# Side-chain changes at the interface of an interleukin-1 minibinder

The target is interleukin-1, an inflammatory cytokine, here from an even-toed ungulate (Artiodactyla). The binder is a 92-residue miniprotein. All structures and binding effects below are computational predictions, with no experimental measurement behind them.

Target sequence: MAHPMLQKYPSYHHIRDSWQMVWVVKGNSLIAVPSSNNVEPVILSLIACRDMEFHEEGKGTPHYMGIKDKNLCLYCTEIQGYPTLQLKEEDIMNLYSKPRGEKHFLFHRSDEGSTVVFQSVSYPGWFIATSSEAGQPVTLTKERGTAKSTNYYLEGGL

Starting binder sequence: QEKLLRRLRRLIKKAARFFGLDDDFDEDQLEDMREVLRRLLDNRDDDDDDEDDEYEMKFYLDFNGNGRKIPIELYIDDDDKLRLSVPPPEQQ

Predicted starting complex, target first:
């Protein structure tokens, strides 16, 4: 097995949930919608954080997550007492280039079988989640295995 | 200083595990860590009288076996926490 190495550039992936929905940017939000010829799904940019402060034994490697070609990154903040997922205008490579990690932009990436799970670094126990209802926002949840899915298929590695 | 050494050891162990390398350190490596920490702290105090900026030093971890050296960046942040970052691969 080759040793892990830091990447020079992000890896690029199509992403699908357990209902086979894809992600699109609509306004300032990510939403999950059925795939169709009229939908242009986002391409997710992923790159591991270089700051060892956020690397924790037993958790997936912390990653920055961006939207390829849109200068947007996924970001977690608290709104009215609730951890909330946002898209923030930011170049993923600007985040990666800094030796100090930007905690609110980081997610632990873990494998669960053939899927990946993303847990907020800033809000432990909160996971990226999608609803079974089409056209709903991609959110954070602390209750895995309910009406929302937290498991995703990454395709590619471009 | 002993508290900072324990933190440095912990950060280097994380880096070793990330790269799939041996994270057991012998006495020579532990002494090297003490010297690195001493130099980092000495240079921070002398480096900038007008503004308290983070001072960053590059070191190489020499993991046993294959002669593989991994560059690391060490610094003390604004909250007096020792931080370790692995620099990105060099541009070609």
């Amino acid at each position: 097995m080759a040793h892990p190495m830091l990447q020079k550039y992000p890896s690029y992936h199509h992403i699908r949930d357990s209902w086979q929905m894809v992600w699109v940017v609509k306004g300032n939000s990510l939403i999950a919608v059925p795939s169709s010829n009229n939908v242009e799904p986002v391409i997710l940019s992923l790159i591991a954080c270089r700051d060892m402060e956020f690397h924790e034994e037993g958790k997936g490697t912390p990653h920055y997550m961006g939207i390829k070609d849109k200068n947007l990154c996924l970001y977690c903040t608290e709104i009215q007492g609730y951890p909330t997922l946002q898209l923030k205008e930011e170049d993923i490579m600007n985040l990666y280039s800094k030796p100090r990690g930007e905690k609110h932009f980081l997610f632990h990436r873990s494998d669960e079988g053939s899927t990946v799970v993303f847990q907020s670094v800033s809000y432990p126990g909160w996971f990226i989640a999608t609803s079974s209802e089409a056209g709903q926002p991609v959110t954070l949840t602390k209750e895995r295995g309910t009406a929302k899915s937290t498991n995703y298929y990454l395709e590619g590695g471009l | 200083q002993e508290k900072l050494l324990r933190r440095l050891r912990r950060l280097i162990k994380k880096a070793a595990r990330f790269f799939g390398l041996d994270d057991d350190f012998d006495e020579d490596q532990l002494e090297d860590m003490r010297e690195v920490l001493r130099r980092l702290l000495d240079n921070r105090d002398d480096d900038d009288d007008d503004e308290d900026d983070e001072y960053e030093m590059k070191f190489y971890l020499d993991f046993n076996g294959n002669g593989r050296k991994i560059p690391i960046e060490l610094y003390i942040d604004d909250d007096d926490k020792l931080r370790l970052s692995v620099p990105p691969p060099e541009q070609q």

The site centres on target residues A48 to E57, which include a short helix at M52 to F54. It is flanked by the target's P4 to K8 loop and its Y96 to G101 segment. The binder meets this surface mainly with helix 1 and strands 2 and 3. Every mutation is in the binder, and each variant is built from, and compared with, the best design so far.

## A15Q/P87A

The predicted binding outlook for A15Q/P87A is negative. In helix 1, A15 packs against target M52, whereas glutamine only grazes it, and the binder's L11 also loses its M52 contact. The loop position 87 makes only marginal contacts with either side chain. A polar amide may suit the hydrophobic methionine poorly, although this pair cannot separate the two mutations.

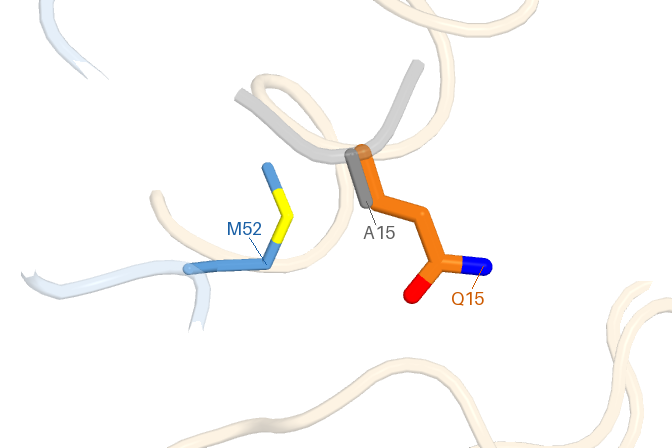
A15Q beside target M52, with the old side chain gray, the new one orange and target residues blue. Dashes in these pictures mark polar contacts in a single prediction; the text goes by what most predictions agree on, which may be fewer bonds.

## L11V

L11V is computed to be strongly detrimental. Leucine in helix 1 packs against target M52, but the shorter valine keeps no stable contact with the target. The binder's F18 gains an M52 contact, which evidently does not compensate. The likely cause is lost reach, perhaps compounded by valine's lower preference for helices.

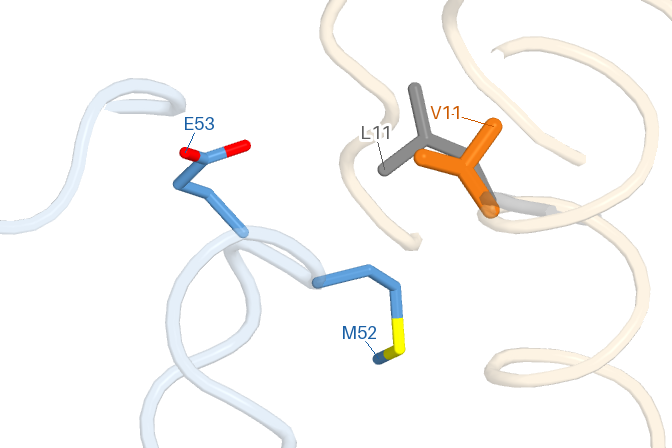
L11V with target M52 and E53.

## A15M

For the A15M variant, predicted binding is essentially unchanged. Methionine packs against target M52 as alanine does. Position 15 therefore has room for a longer side chain, which suggests that any difficulty with glutamine comes from polarity rather than size.

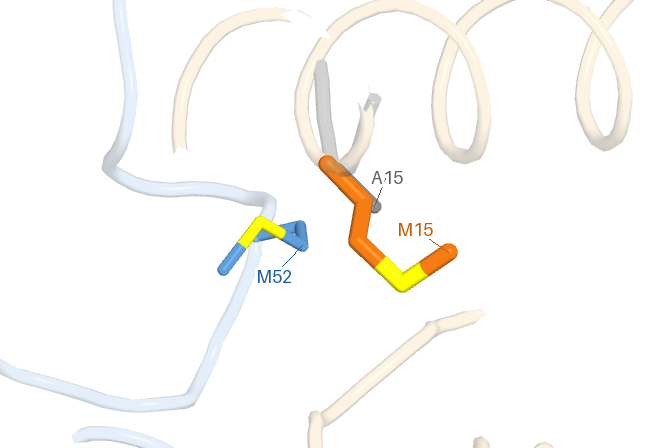
A15M with target M52.

## F19M

F19M leaves predicted affinity about level. In helix 1, F19 lightly brushes target H3 to L6, and methionine brushes only L6. Binder K14 and S85 lose some hydrogen bonds while F18 and V86 gain packing, and these shifts may offset one another.

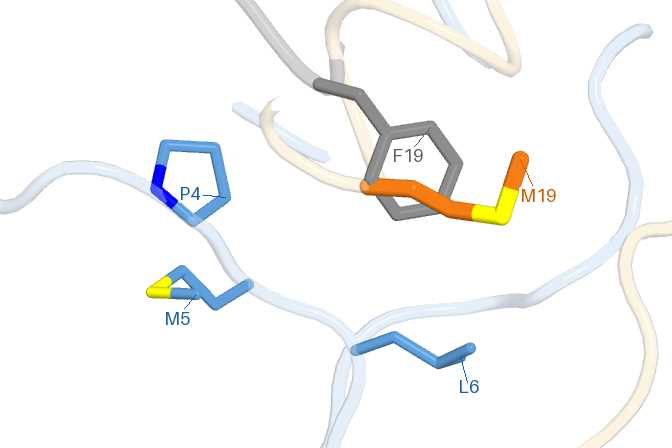
F19M with target P4, M5 and L6.

## R7N/R68Q

Should the binder carry R7N/R68Q, its affinity is expected to hold steady. Asparagine gives up the salt bridge from helix 1 to target E53, and binder K81 loses its bridge to the same glutamate. However, binder R10 forms a new one, plausibly standing in for them. The loop residue R68 has only faint contacts with target H3 and M5 to lose.

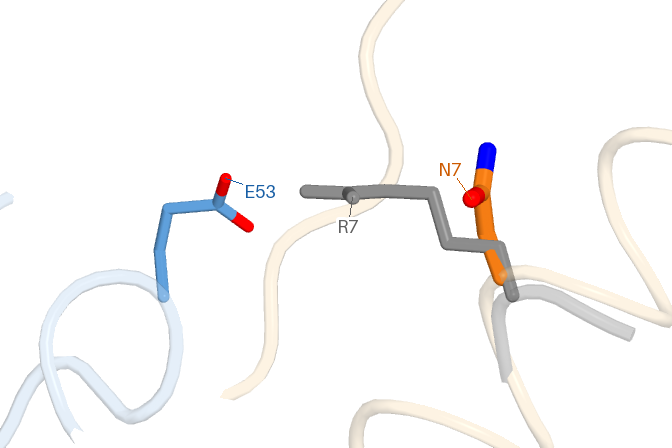
R7N with target E53.

## L11V/E73D

In the L11V/E73D variant, predicted recognition of the target is far poorer than in the best design so far. Valine again fails to reach target M52, and binder A15 also loses that contact. On strand 2, aspartate retains the salt bridge that E73 makes with target R50. Since L11V alone causes a large decline, E73D need not be invoked.

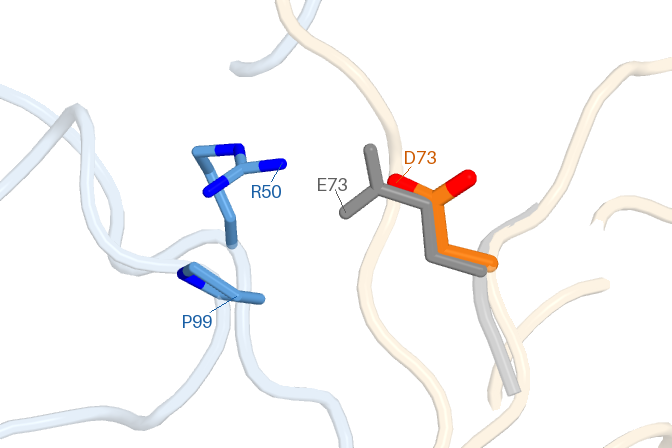
E73D with target R50 and P99.

## P87A

Alone, P87A has a neutral predicted binding outlook. Proline and alanine both sit at the fringe of target L6 and R50. This result points to glutamine as the likelier source of the decline in A15Q/P87A.

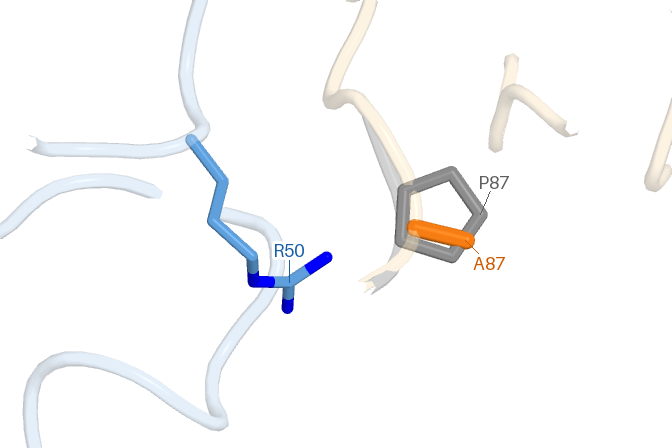
P87A with target R50.

## R7K/L84E

R7K/L84E is predicted to be severely detrimental. The complex cannot be modelled with confidence, so the new contacts are unknown. Before mutation, R7 pairs with target E53, while L84 on strand 3 packs against target M52 and shares a backbone hydrogen bond with it. Lysine preserves the charge at position 7, so a carboxylate in the hydrophobic environment of position 84 is the more plausible cause, though it is not tested alone.

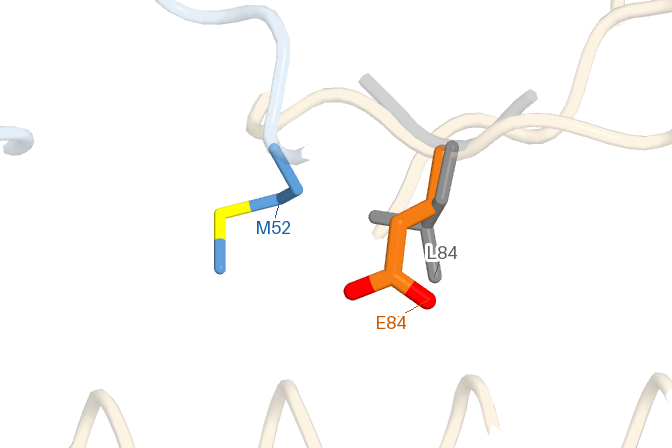
L84E with target M52.

## L21P/Y75K

With L21P/Y75K, the modelled interface binds much worse. On strand 2, Y75 lies against target P99 and R100, whereas lysine only skims P99 and brings a positive charge to an arginine-bearing surface. Loop position 21 has no stable target contact before or after, but proline could disturb the adjacent helix 1, where L11 and A15 both lose target M52. Either mutation may contribute.

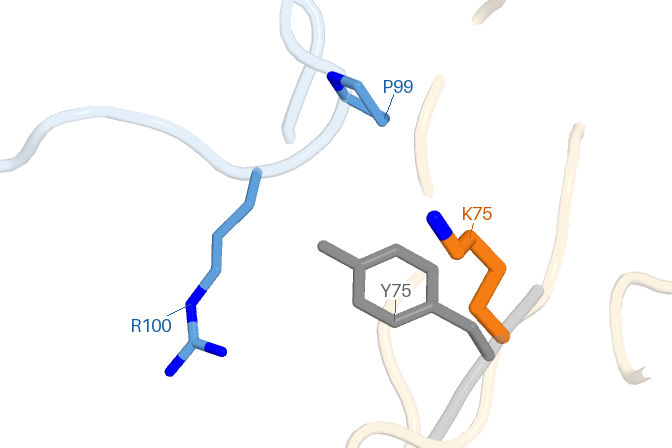
Y75K with target P99 and R100.

## Y75F

Y75F raises predicted affinity, and this variant becomes the best design so far. Phenylalanine keeps the packing against target P99 and R100, and binder D78 gains a salt bridge to R100. That bridge also appears with L11V and A15M, so the contacts do not fully explain the gain. The ring may be all this surface needs, with the tyrosine hydroxyl adding only a cost of desolvation.

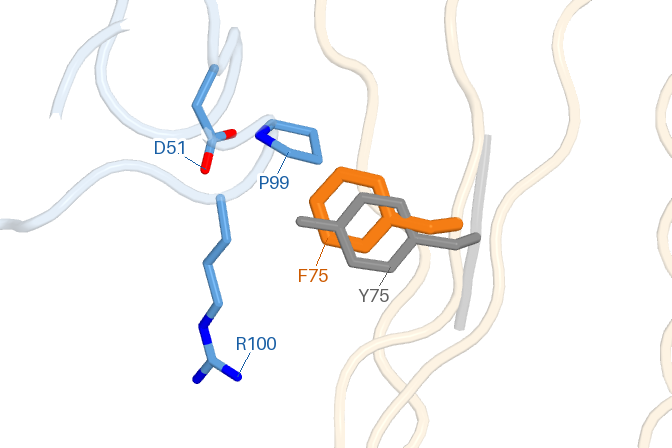
Y75F with target D51, P99 and R100.

## V86L

Should the binder, now carrying F75, also take V86L, its affinity is expected to stay about the same. On strand 3, both side chains pack against target L6 and M52. The backbone hydrogen bonds to target R50 persist, so either aliphatic residue appears adequate.

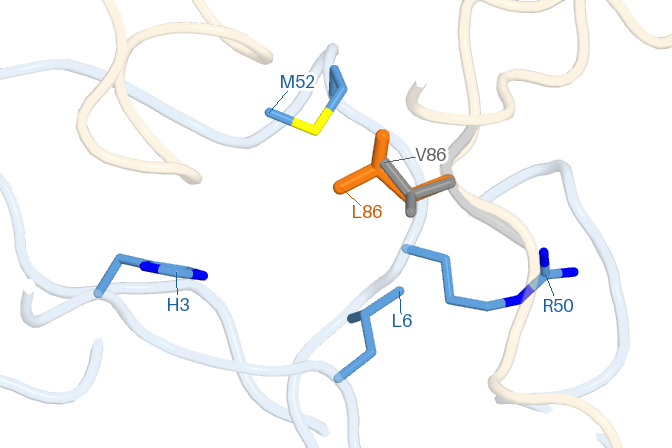
V86L with target H3, L6, R50 and M52.

## R68A/V86L

In the R68A/V86L variant, predicted recognition matches that of the best design so far. Leucine again reproduces the contacts of V86. Loop position 68 has no lasting target contact as arginine or alanine, consistent with the earlier tolerance of glutamine.

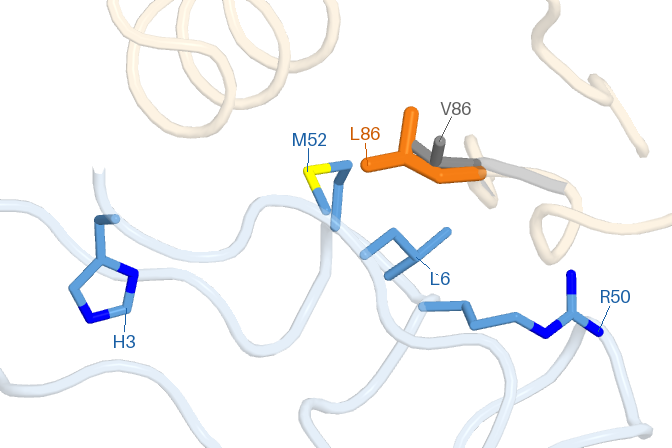
V86L, from the R68A/V86L variant, with target H3, L6, R50 and M52.

## S85K/P88Q

The predicted outlook for S85K/P88Q is strongly negative. On strand 3, S85 hydrogen-bonds to target R50 and to the backbones of R50 and P99. Lysine bonds to the target backbone at K98 and P99, but loses the bonds to R50 and places a like charge beside it. In the following loop, glutamine keeps the contact of P88 with target Y96 but not with R50. Helix 1 also loses packing against target M52 and L6. Repulsion and poorer fit around R50 may both contribute.

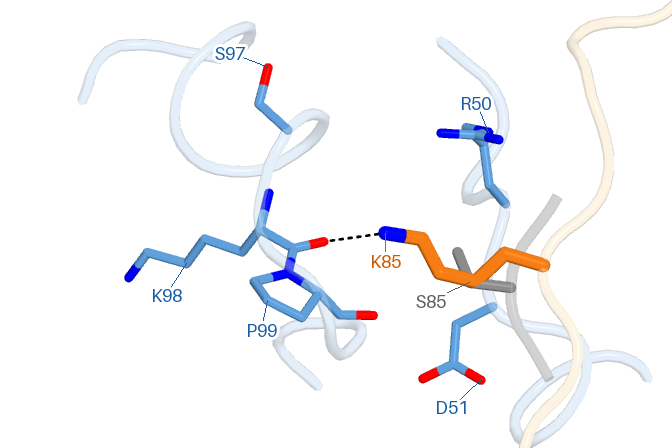
S85K with target R50, D51, S97, K98 and P99.

## P71Y/R83Y

P71Y/R83Y is computed to be detrimental. On strand 3, R83 forms a salt bridge with target D51 and packs against E53, although it lies near the like-charged R100. Tyrosine exchanges these contacts for packing on R100, whose salt bridge passes from binder D78 to binder E54. Losing the D51 pair is a plausible cause. Position 71 on strand 2 makes no stable target contact, but replacing its proline could affect the fold.

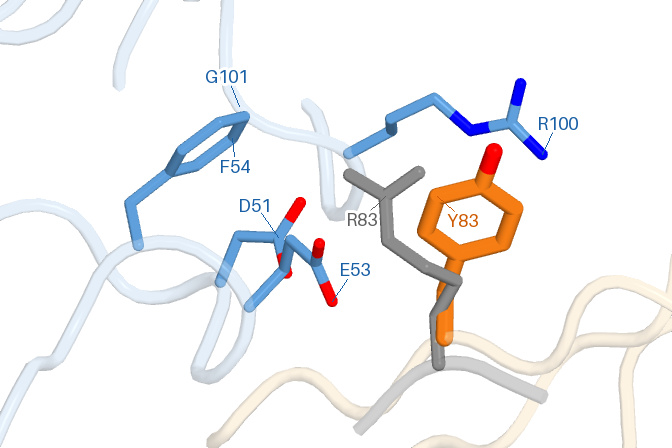
R83Y with target D51, E53, F54, R100 and G101.

## L11I/P71Q

The L11I/P71Q variant is predicted to bind worse. Like valine, isoleucine loses the packing against target M52, while position 71 remains out of contact. Isoleucine matches leucine in size, so shape appears to matter: branching at the β-carbon may keep the side chain from reaching the methionine. An indirect effect of P71Q cannot be excluded.

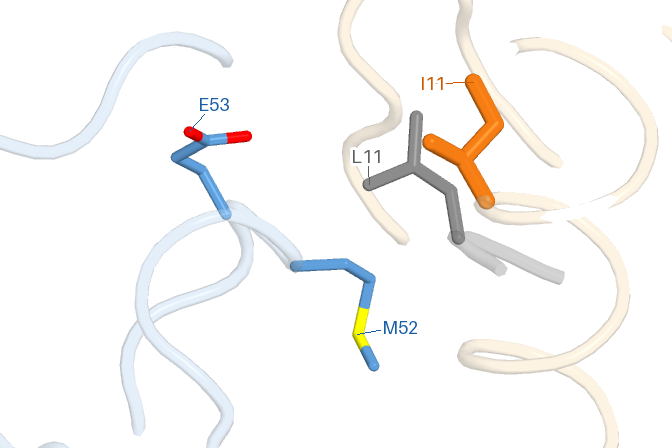
L11I with target M52 and E53.

## K14R/F19L

Predicted affinity goes up with K14R/F19L, which joins Y75F in the best design so far. Both mutations lie in helix 1. Arginine retains lysine's hydrogen bonds to the backbones of target M52, E53 and H55, and its packing on M52 and H55, while adding a salt bridge to target E57. Leucine packs against target L6, whereas F19 only brushes H3 and P4. The guanidinium's reach and the closer hydrophobic fit could each help, and neither is tested separately.

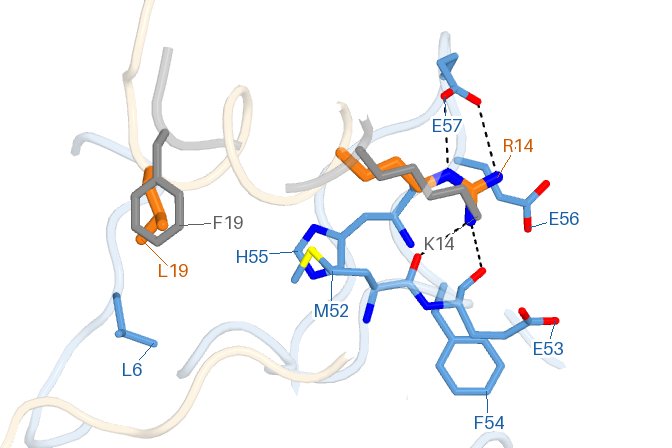
K14R and F19L with target L6 and M52 to E57.

## V36A

Should the binder also carry V36A, little change in affinity is expected. This helix 2 position has no stable target contact in either form. The salt bridge from binder R14 to target E57 disappears without evident cost, which cautions against crediting it with the preceding gain.

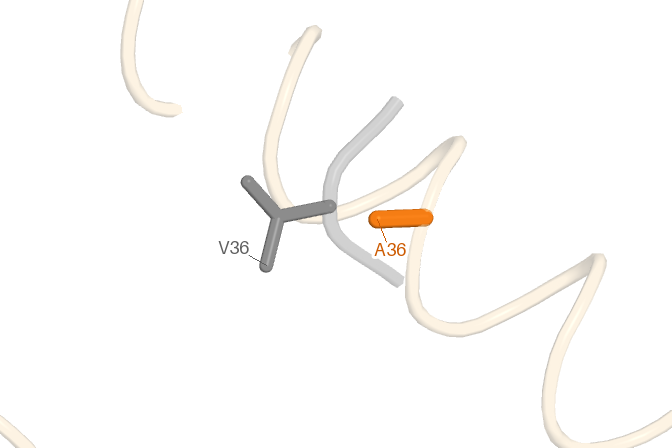
V36A, with no target residue close enough to be drawn.

## K69R/P87A

In the K69R/P87A variant, predicted recognition is comparable to that of the best design so far. Loop position 69 stays out of contact, and position 87 stays peripheral to target L6 and R50. Binder R14 loses its bridge to target E57, and binder L19 and L84 lose packing on target L6 and M52. New packing by binder R17 on target E57 and binder E73 on target P99 may compensate.

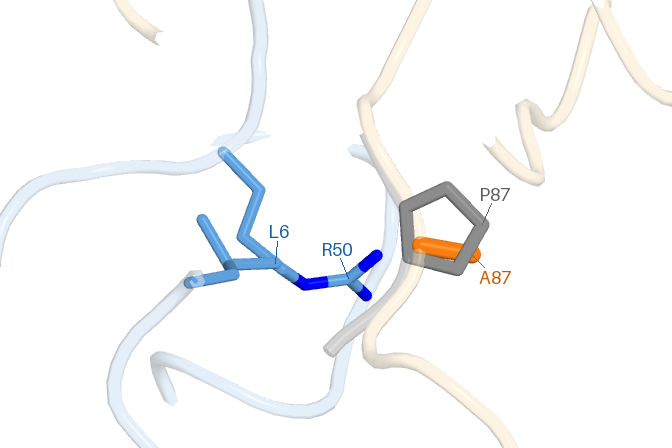
P87A with target L6 and R50.

## The resulting design

The best design overall carries K14R/F19L/Y75F. It is predicted to bind better than the starting design, with a confidently modelled interface.

Final binder sequence: QEKLLRRLRRLIKRAARFLGLDDDFDEDQLEDMREVLRRLLDNRDDDDDDEDDEYEMKFYLDFNGNGRKIPIELFIDDDDKLRLSVPPPEQQ

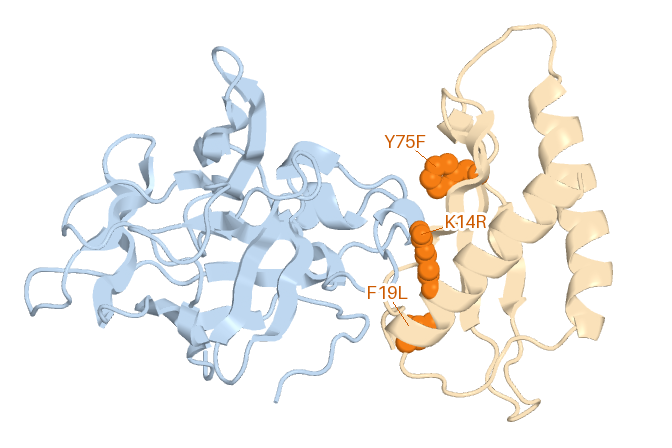
The whole final complex, with the target pale blue, the binder pale orange and the side chains that differ from the start as orange spheres.

## What the target wants from a binder

The predictions favor a hydrophobic enclosure for target M52 and L6, formed by binder positions 11, 15, 18, 19, 84 and 86. Leucine is preferred at 11, alanine or methionine fits at 15, and valine or leucine at 86. F18 and L84 pack against M52, and leucine at 19 is favored together with arginine at 14. Strand 3 adds backbone hydrogen bonds to target R50 and M52.

Around this core, the models favor phenylalanine at binder position 75 against target P99 and R100, a small polar serine at 85, and proline at 88. Charges are complementary: binder R83 meets target D51, an acidic residue at 73 meets target R50, and a nearby basic residue meets target E53. Binder positions 7, 36, 68, 69 and 87 tolerate the substitutions seen in the neutral variants.

The clearest change to avoid is a β-branched residue at binder position 11. On the weaker evidence of paired mutations, the predictions also disfavor glutamine at 15, glutamate at 84, lysine at 75 or 85 near the target's arginines, and loss of the arginine at 83.